Target, the nucleotide exchange factor GrpE from a Parcubacteria group bacterium (possibly one domain of the protein): MSEQFKGEKGPASENLEDQKHRELQEAMDEEDRIMREIDNVLASTQDKAEAEKIVLEKLAPLMDEAMKKSSEALRVWLDTMREASERERKELNDMEKDLGKE

Starting nanobody: QVQLQESGGGLVQAGGSLRLSCAASGRTFSIKSMGWFRQAPGKEREFVATVSWSDGSPVYADFVKGRFTLSRDNAKNMVYLQMNSLKPEDTAVYYCGANRSTFPVTSDKLYHYWGQGTQVTVSS

A model of the two together, with the target as the first chain:
Amino acid sequence: MSEQFKGEKGPASENLEDQKHRELQEAMDEEDRIMREIDNVLASTQDKAEAEKIVLEKLAPLMDEAMKKSSEALRVWLDTMREASERERKELNDMEKDLGKE
Amino acid sequence: QVQLQESGGGLVQAGGSLRLSCAASGRTFSIKSMGWFRQAPGKEREFVATVSWSDGSPVYADFVKGRFTLSRDNAKNMVYLQMNSLKPEDTAVYYCGANRSTFPVTSDKLYHYWGQGTQVTVSS
């Protein structure tokens, strides 16, 4: 019951790891949407040089921004997972000390 | 992050052959095509050959004229460039590039990941 007393809000209570994982998935989904549009232009435009020009002018800047966001989201998620792993190791170490008192 | 590592460059006499390799590592699930580009001193980087993971045939620059063959090993995330009948004009730094598109695009500005390059020098 300690979770309900941590100042968490309303209807959703998500641990930090799950929240950051979801944010990473959302950033990757946005990348995938832009990549699909890029592939659609490449597939639907008969002149390959014209298709690549359209992608470079219209979609590549959006893709660059989306990649920046997903790279940051990945870094944040990895840091969060590292911190969670460190907490787990500390908890196990504390349990071992308690058992050793027996 | 994706890391690309080229190998196989060197010095060779005109008419000779070299085989370049490029291995991709890291977040490789996002890579859908890989290719080769080259840059001679004082020139812009130019397209050589590329291939998509999605079962497409390789695409070659016109100057290749059957002298180079691109092959791939999708399971290892590797591409190879077999270069035969080398000419002094082929002297350049050769770069491996990777792209997230399933289409084998030829503009280097559409490639997001690059290796450090490998020098190919063809003496007359």

The site was a helical surface of GrpE where acidic residues (E31, D39, E52) lay among hydrophobic ones (M35, L42, V55, L56, M63, M67). The nanobody met it mainly through CDR3, which held every position from 100 to 113 discussed below. Residues are numbered sequentially along each chain, not by an antibody scheme.

All structures and binding effects here were predicted by computation, and none was measured in a laboratory. Each mutant was built on and compared with the baseline, the best design up to that point.

## Mutant 1

V105→S was predicted to impair binding. The valine had rested against GrpE's L42 and E52, whereas the mutant could not be placed reliably on the target. Serine lacks valine's branched bulk, which may have supported either that contact or the shape of the loop. The starting design remained the baseline.

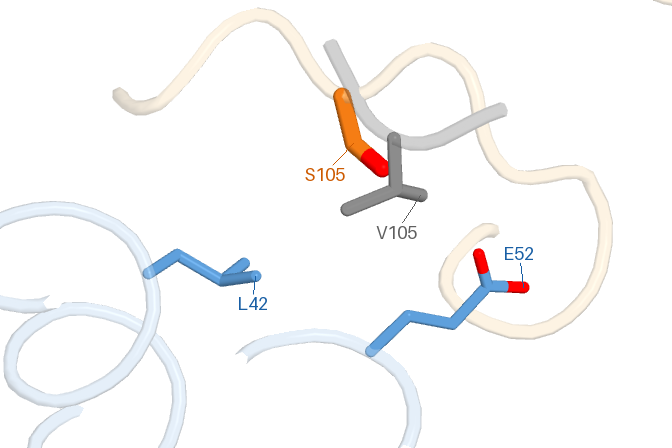
V105→S beside GrpE's L42 and E52, with the old side chain in gray, the new one in orange and target residues in blue. These views use one predicted model apiece and draw its polar contacts as dashes; the description keeps to bonds found in a majority of the models.

## Mutant 2

T102→R/F103→Y/V105→S/T106→P was expected to hurt and was dropped. Originally, T102 had hydrogen-bonded to GrpE's D39, F103 had lain across D39, L42 and A43, and T106 had bonded to E52 through backbone and side chain. No dependable binding geometry emerged. V105→S, unfavorable alone, may have been enough to explain this, so little could be inferred about the other substitutions.

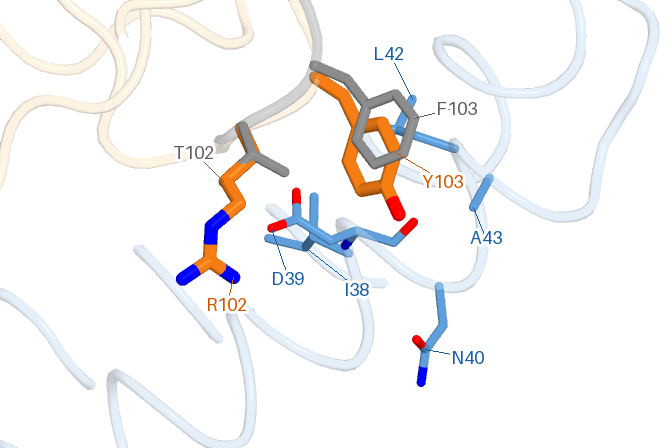
T102→R and F103→Y, laid onto the earlier design's pose, near GrpE's D39, L42 and A43.

## Mutant 3

With T102→R alone, the nanobody was predicted to bind more tightly, and this became the baseline. The contacts did not explain the gain: threonine's hydrogen bond to GrpE's D39 gave way to a glancing touch, and the nanobody's K109 lost contact with the target's L56. General attraction to the acidic surface was one possibility.

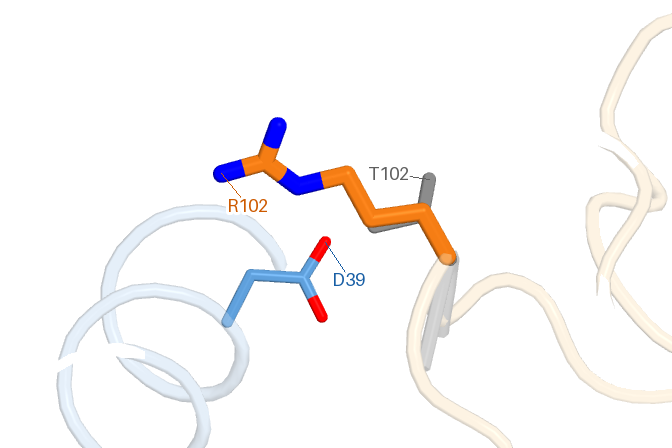
T102→R next to GrpE's D39.

## Mutant 4

R102→K left predicted binding about the same, so arginine stayed. Lysine, like arginine, only grazed GrpE's D39. Both are long and positively charged, and the tie suggested that arginine's guanidinium group had no special role here.

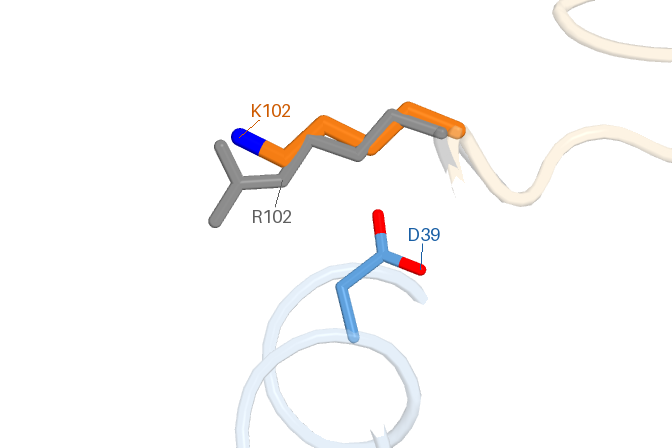
R102→K alongside GrpE's D39.

## Mutant 5

F103→K/L110→P was predicted to bind far worse and was discarded. F103 had covered GrpE's D39, L42 and A43, while L110 had nestled against E52, V55 and L56. The mutant's position on the target was uncertain. Lysine put a charge in place of an aromatic ring, and proline shortened a hydrophobic side chain while constraining the backbone; either could have been responsible.

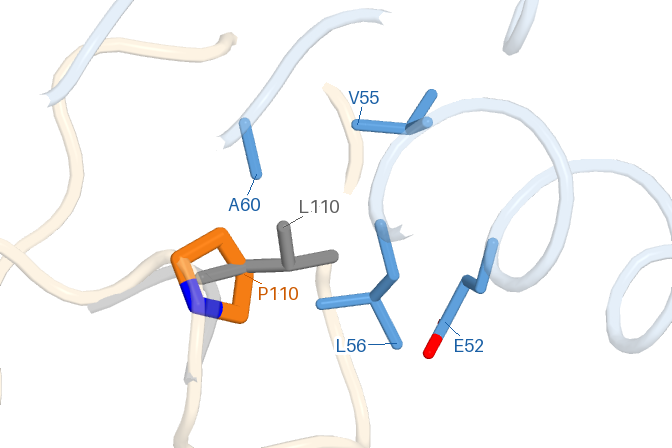
L110→P, laid onto the earlier design's pose, with GrpE's E52, V55, L56 and A60.

## Mutant 6

Y113→S was expected to hurt, and tyrosine was retained. In the baseline it only brushed GrpE's M67, yet the serine mutant had no well-defined binding mode. So light a contact hardly explained the loss. The ring may instead have supported the base of CDR3.

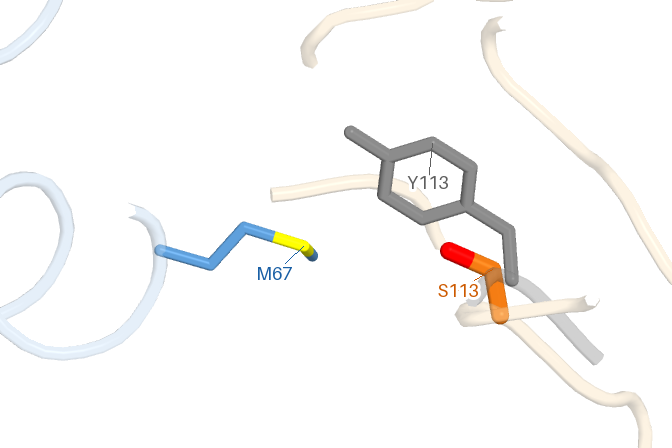
Y113→S near GrpE's M67.

## Mutant 7

S101→R/S107→P was predicted to impair binding severely and was not kept. S101 had hydrogen-bonded to GrpE's D39, and S107 had made a backbone hydrogen bond to E52 while touching L56. The mutant could not be positioned with confidence. Proline has no backbone NH to donate, and arginine may have fitted poorly at 101, but their effects were not separated.

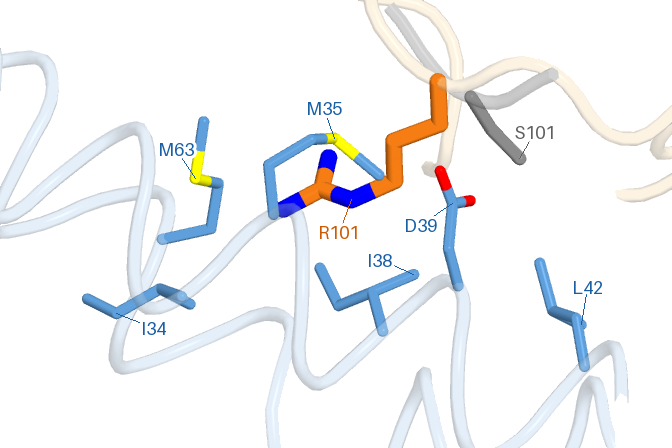
S101→R, laid onto the earlier design's pose, among GrpE's M35, I38, D39 and L42.

## Mutant 8

For V59→I/V105→F/T106→Q/S107→K, the prediction was much weaker binding, and the baseline stood. V59, in CDR2, had made no lasting target contact. The other three had formed the stretch facing GrpE's L42, E52 and L56. Enlarging these neighbors together may have crowded the interface, though no reliable complex was available to show it.

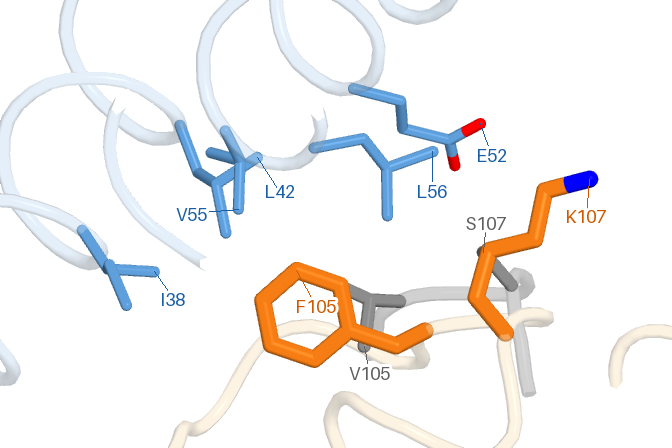
V105→F and S107→K with GrpE's L42, E52, V55 and L56.

## Mutant 9

S107→R made little difference to predicted binding and was not adopted. The backbone hydrogen bond to GrpE's E52 survived, while side-chain contact shifted from L56 to E52 without forming a salt bridge. Position 107 apparently had room for a long residue, but a positive charge near an acid brought no automatic benefit.

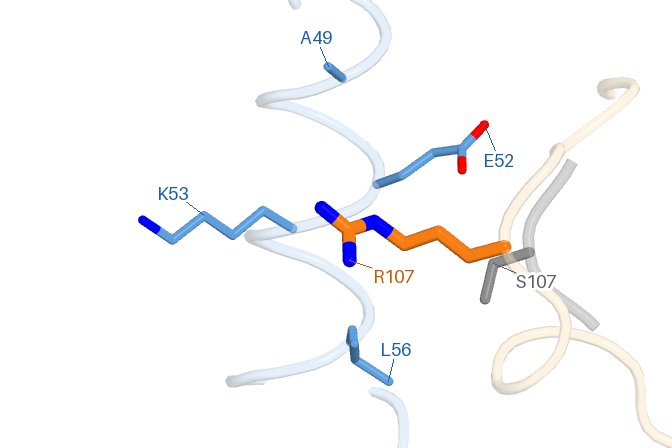
S107→R among GrpE's A49, E52, K53 and L56.

## Mutant 10

S101→T/H112→Y was expected neither to help nor to hurt, leaving the baseline unchanged. Position 101 traded its hydrogen bond to GrpE's D39 for contact with L42. Position 112 gave up a hydrogen bond to D64, kept M67 and reached M63. The nanobody's R102 also gained a backbone bond to D39. Polar losses and new contacts may have roughly cancelled.

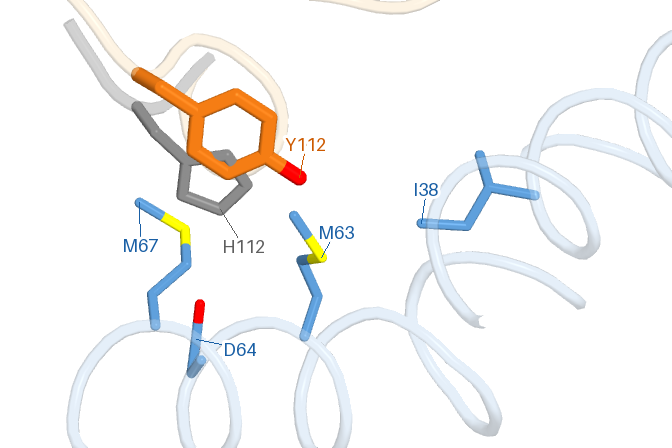
H112→Y with GrpE's I38, M63, D64 and M67.

## Mutant 11

The F103→V mutant was predicted to bind more weakly and was set aside. Valine still met GrpE's L42 and A43 but no longer reached D39. Elsewhere, the nanobody's R100 lost a salt bridge to the target's D32, although R102 gained a backbone bond to D39 and K109 regained L56. Hydrophobicity alone seemed insufficient at 103, where a ring covered more of the helix.

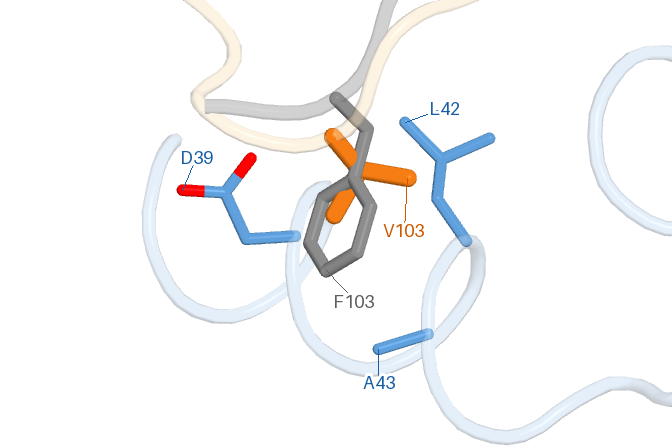
F103→V against GrpE's D39, L42 and A43.

## Mutant 12

S101→D was expected to hurt badly, so serine stayed. It had hydrogen-bonded to GrpE's D39, whereas the aspartate mutant found no convincing placement. The likely cause was a negative charge facing the target's own carboxylate, with nonpolar M35, I38 and L42 nearby offering it no compensation.

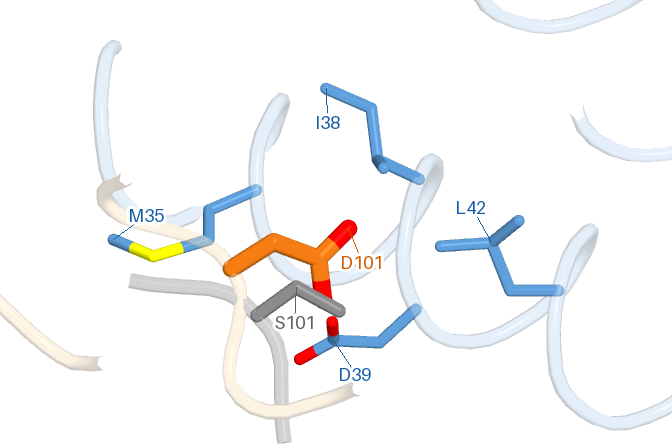
S101→D among GrpE's M35, I38, D39 and L42.

## Mutant 13

F103→A was predicted to bind far more weakly and was not carried forward. With the ring that had spanned GrpE's D39, L42 and A43 cut back to a methyl group, the bound arrangement became uncertain. The progression from phenylalanine through valine to alanine suggested that this patch needed a large side chain.

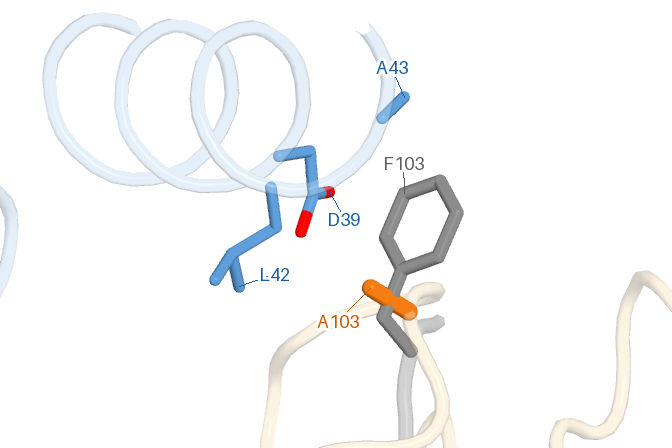
F103→A facing GrpE's D39, L42 and A43.

## Mutant 14

After T106→Y, predicted binding was essentially unchanged, and threonine was kept. Tyrosine preserved the backbone bond to GrpE's E52 and replaced the side-chain bond with packing against K48 and E52. Meanwhile, the nanobody's V105 lost contact with the target's L42 and E52. The ring may have offset those losses, or the lost contacts may have mattered little.

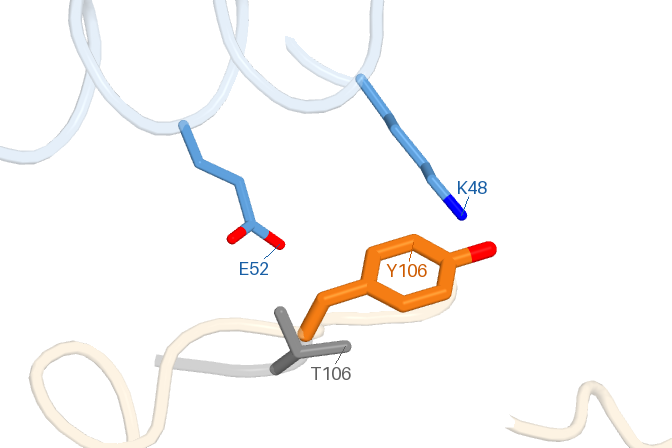
T106→Y beside GrpE's K48 and E52.

## Mutant 15

S101→L/F103→Y was predicted to improve binding and became the baseline. Leucine gave up serine's hydrogen bond to GrpE's D39 and settled against M35 and I38. Tyrosine kept the ring's contacts with D39, L42 and A43, and the nanobody's R102 gained a backbone bond to D39. Covering more hydrophobic surface while preserving the ring was a plausible explanation, though neither substitution was tested alone.

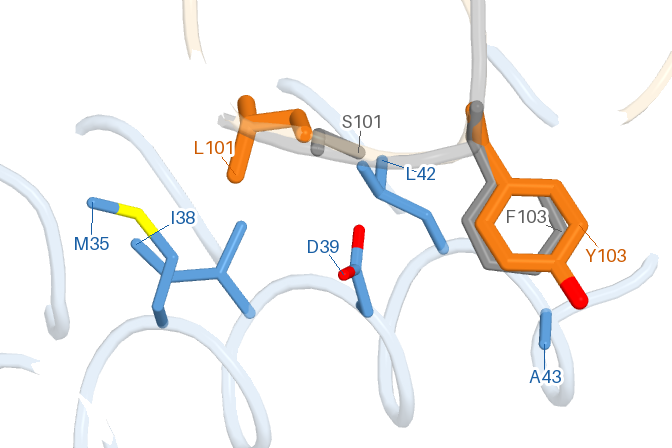
S101→L and F103→Y along GrpE's M35, I38, D39, L42 and A43.

## Mutant 16

R100→S/T106→V/S107→A/L110→F was predicted to bind much worse and was abandoned. R100 had formed a salt bridge with GrpE's E31 and leaned on M35, T106 and S107 had bonded to E52, and L110 had met E52, V55 and L56. No trustworthy complex was obtained. Losing the charge, losing the hydroxyls or adding bulk at 110 could each have contributed.

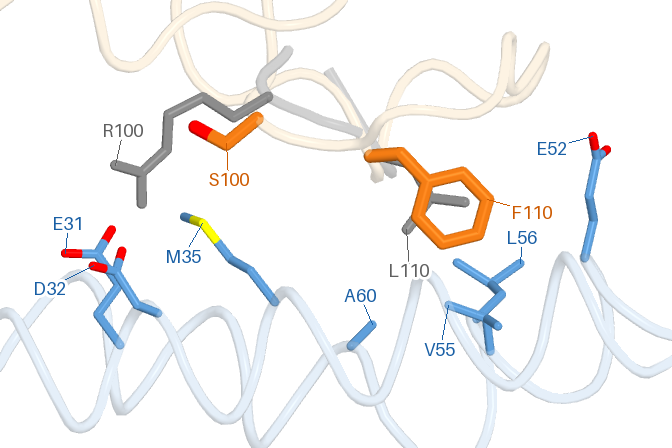
R100→S and L110→F with GrpE's E31, M35, E52, V55 and L56.

## Mutant 17

R100→K was expected to help, and lysine entered the baseline. It kept arginine's salt bridge to GrpE's E31 and its packing against E31 and M35. Farther along the loop, H112 gained a hydrogen bond to the target's D64. The unchanged local contacts did not explain the gain, though the slimmer side chain may have let CDR3 settle differently.

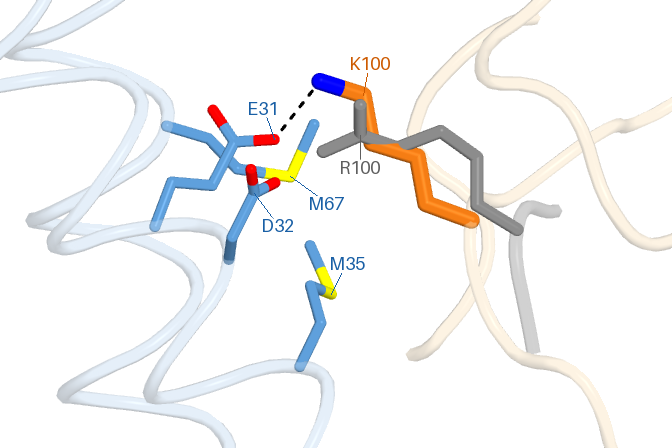
R100→K near GrpE's E31, D32, M35 and M67.

## Mutant 18

R102→Q/V105→T/S107→L/K109→R was predicted to bind better and replaced the baseline. K109 had only skimmed GrpE's L56 and M63, but arginine lay along L56 and A60 and formed a salt bridge with D64. L107 contacted E52 and L56 without serine's backbone bond. Q102 kept the backbone bond to D39, and T105 retained just a faint touch on L42.

Elsewhere, the nanobody's L101 gained contact with the target's D39 and Y103 added a backbone bond to it, while T106 lost its bonds to E52 and L110 moved off that residue. The new salt bridge and packing may have outweighed the lost E52 bonds, but no single substitution could be credited.

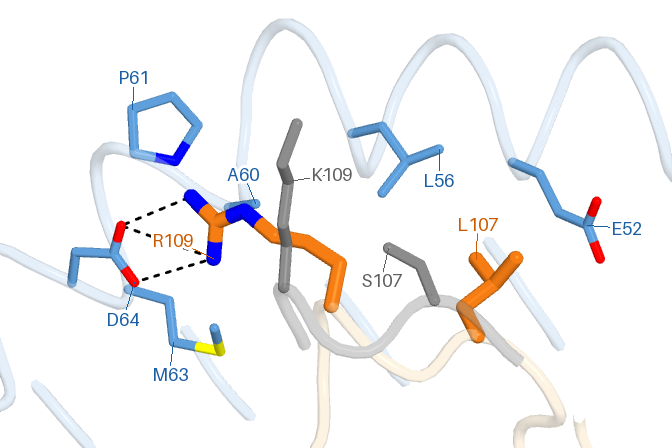
S107→L and K109→R with GrpE's E52, L56, A60 and D64.

## Mutant 19

T106→S/L107→F/L110→F/H112→Y was expected to hurt greatly, and the baseline held. T106 had been barely in contact with GrpE's E52. However, L107 had fitted against E52 and L56, L110 against V55 and M63, and H112 against M35, M63 and M67. The mutant's binding geometry was unresolved, perhaps because three larger rings overfilled the interface. L110→F also appeared in mutant 16, making it a suspect, though it was never isolated.

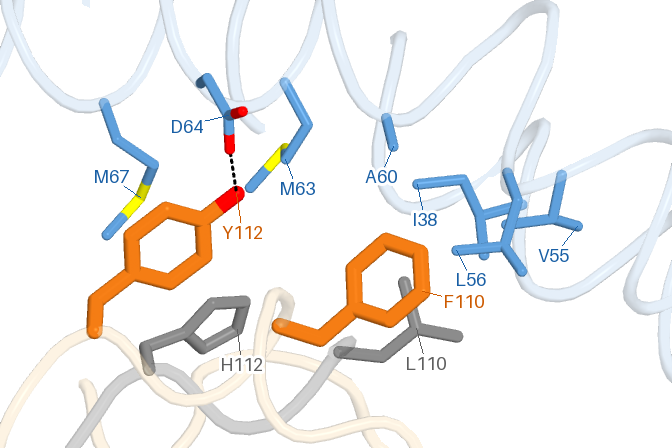
L110→F and H112→Y among GrpE's V55, L56, M63, D64 and M67.

## The best design

Mutant 18 was the best overall, carrying R100→K/S101→L/T102→Q/F103→Y/V105→T/S107→L/K109→R relative to the start. It was predicted to bind far more tightly than the starting nanobody, with a confidently modelled interface. Outside CDR3, its Q1 hydrogen-bonded to GrpE's S71 and its R27 contacted L74.

Final sequence: QVQLQESGGGLVQAGGSLRLSCAASGRTFSIKSMGWFRQAPGKEREFVATVSWSDGSPVYADFVKGRFTLSRDNAKNMVYLQMNSLKPEDTAVYYCGANKLQYPTTLDRLYHYWGQGTQVTVSS

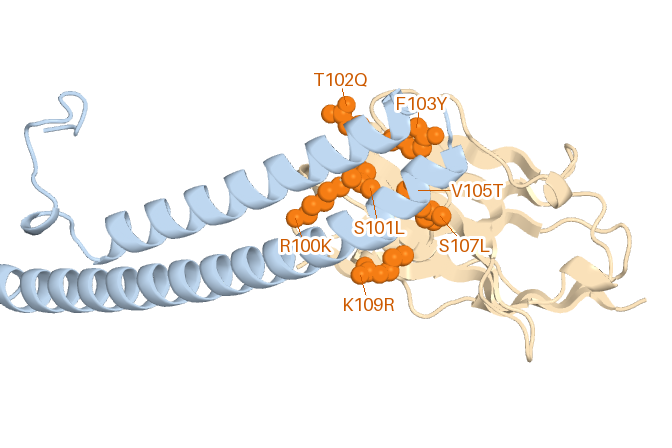
The final complex, with GrpE in pale blue, the nanobody in pale orange and side chains that differ from the start as orange spheres.

## What the target wanted

The predictions favored a CDR3 that covered GrpE's hydrophobic patches and paired positive charges with specific acids. At nanobody position 100, lysine was preferred to arginine for meeting the target's E31 and M35. Position 103 called for an aromatic ring, phenylalanine or tyrosine, over D39, L42 and A43. The backbones of 102 and 103 bonded to D39, and the side chain at 102 could be arginine, lysine or, in the final combination, glutamine.

The best design also placed leucine at 101 against the target's M35 and I38, leucine at 107 against L56, and arginine at 109 opposite D64, all supported only in combinations. It retained L110 against V55 and M63, and H112 against the target's methionines. Hydrogen bonds to E52 appeared replaceable.

The predictions argued against an acid at 101, small side chains at 103, and serine at 105 or 113. Prolines in CDR3, phenylalanine at 110 and several enlarged neighbors at once were also best avoided, although that evidence came only from mutants with multiple substitutions.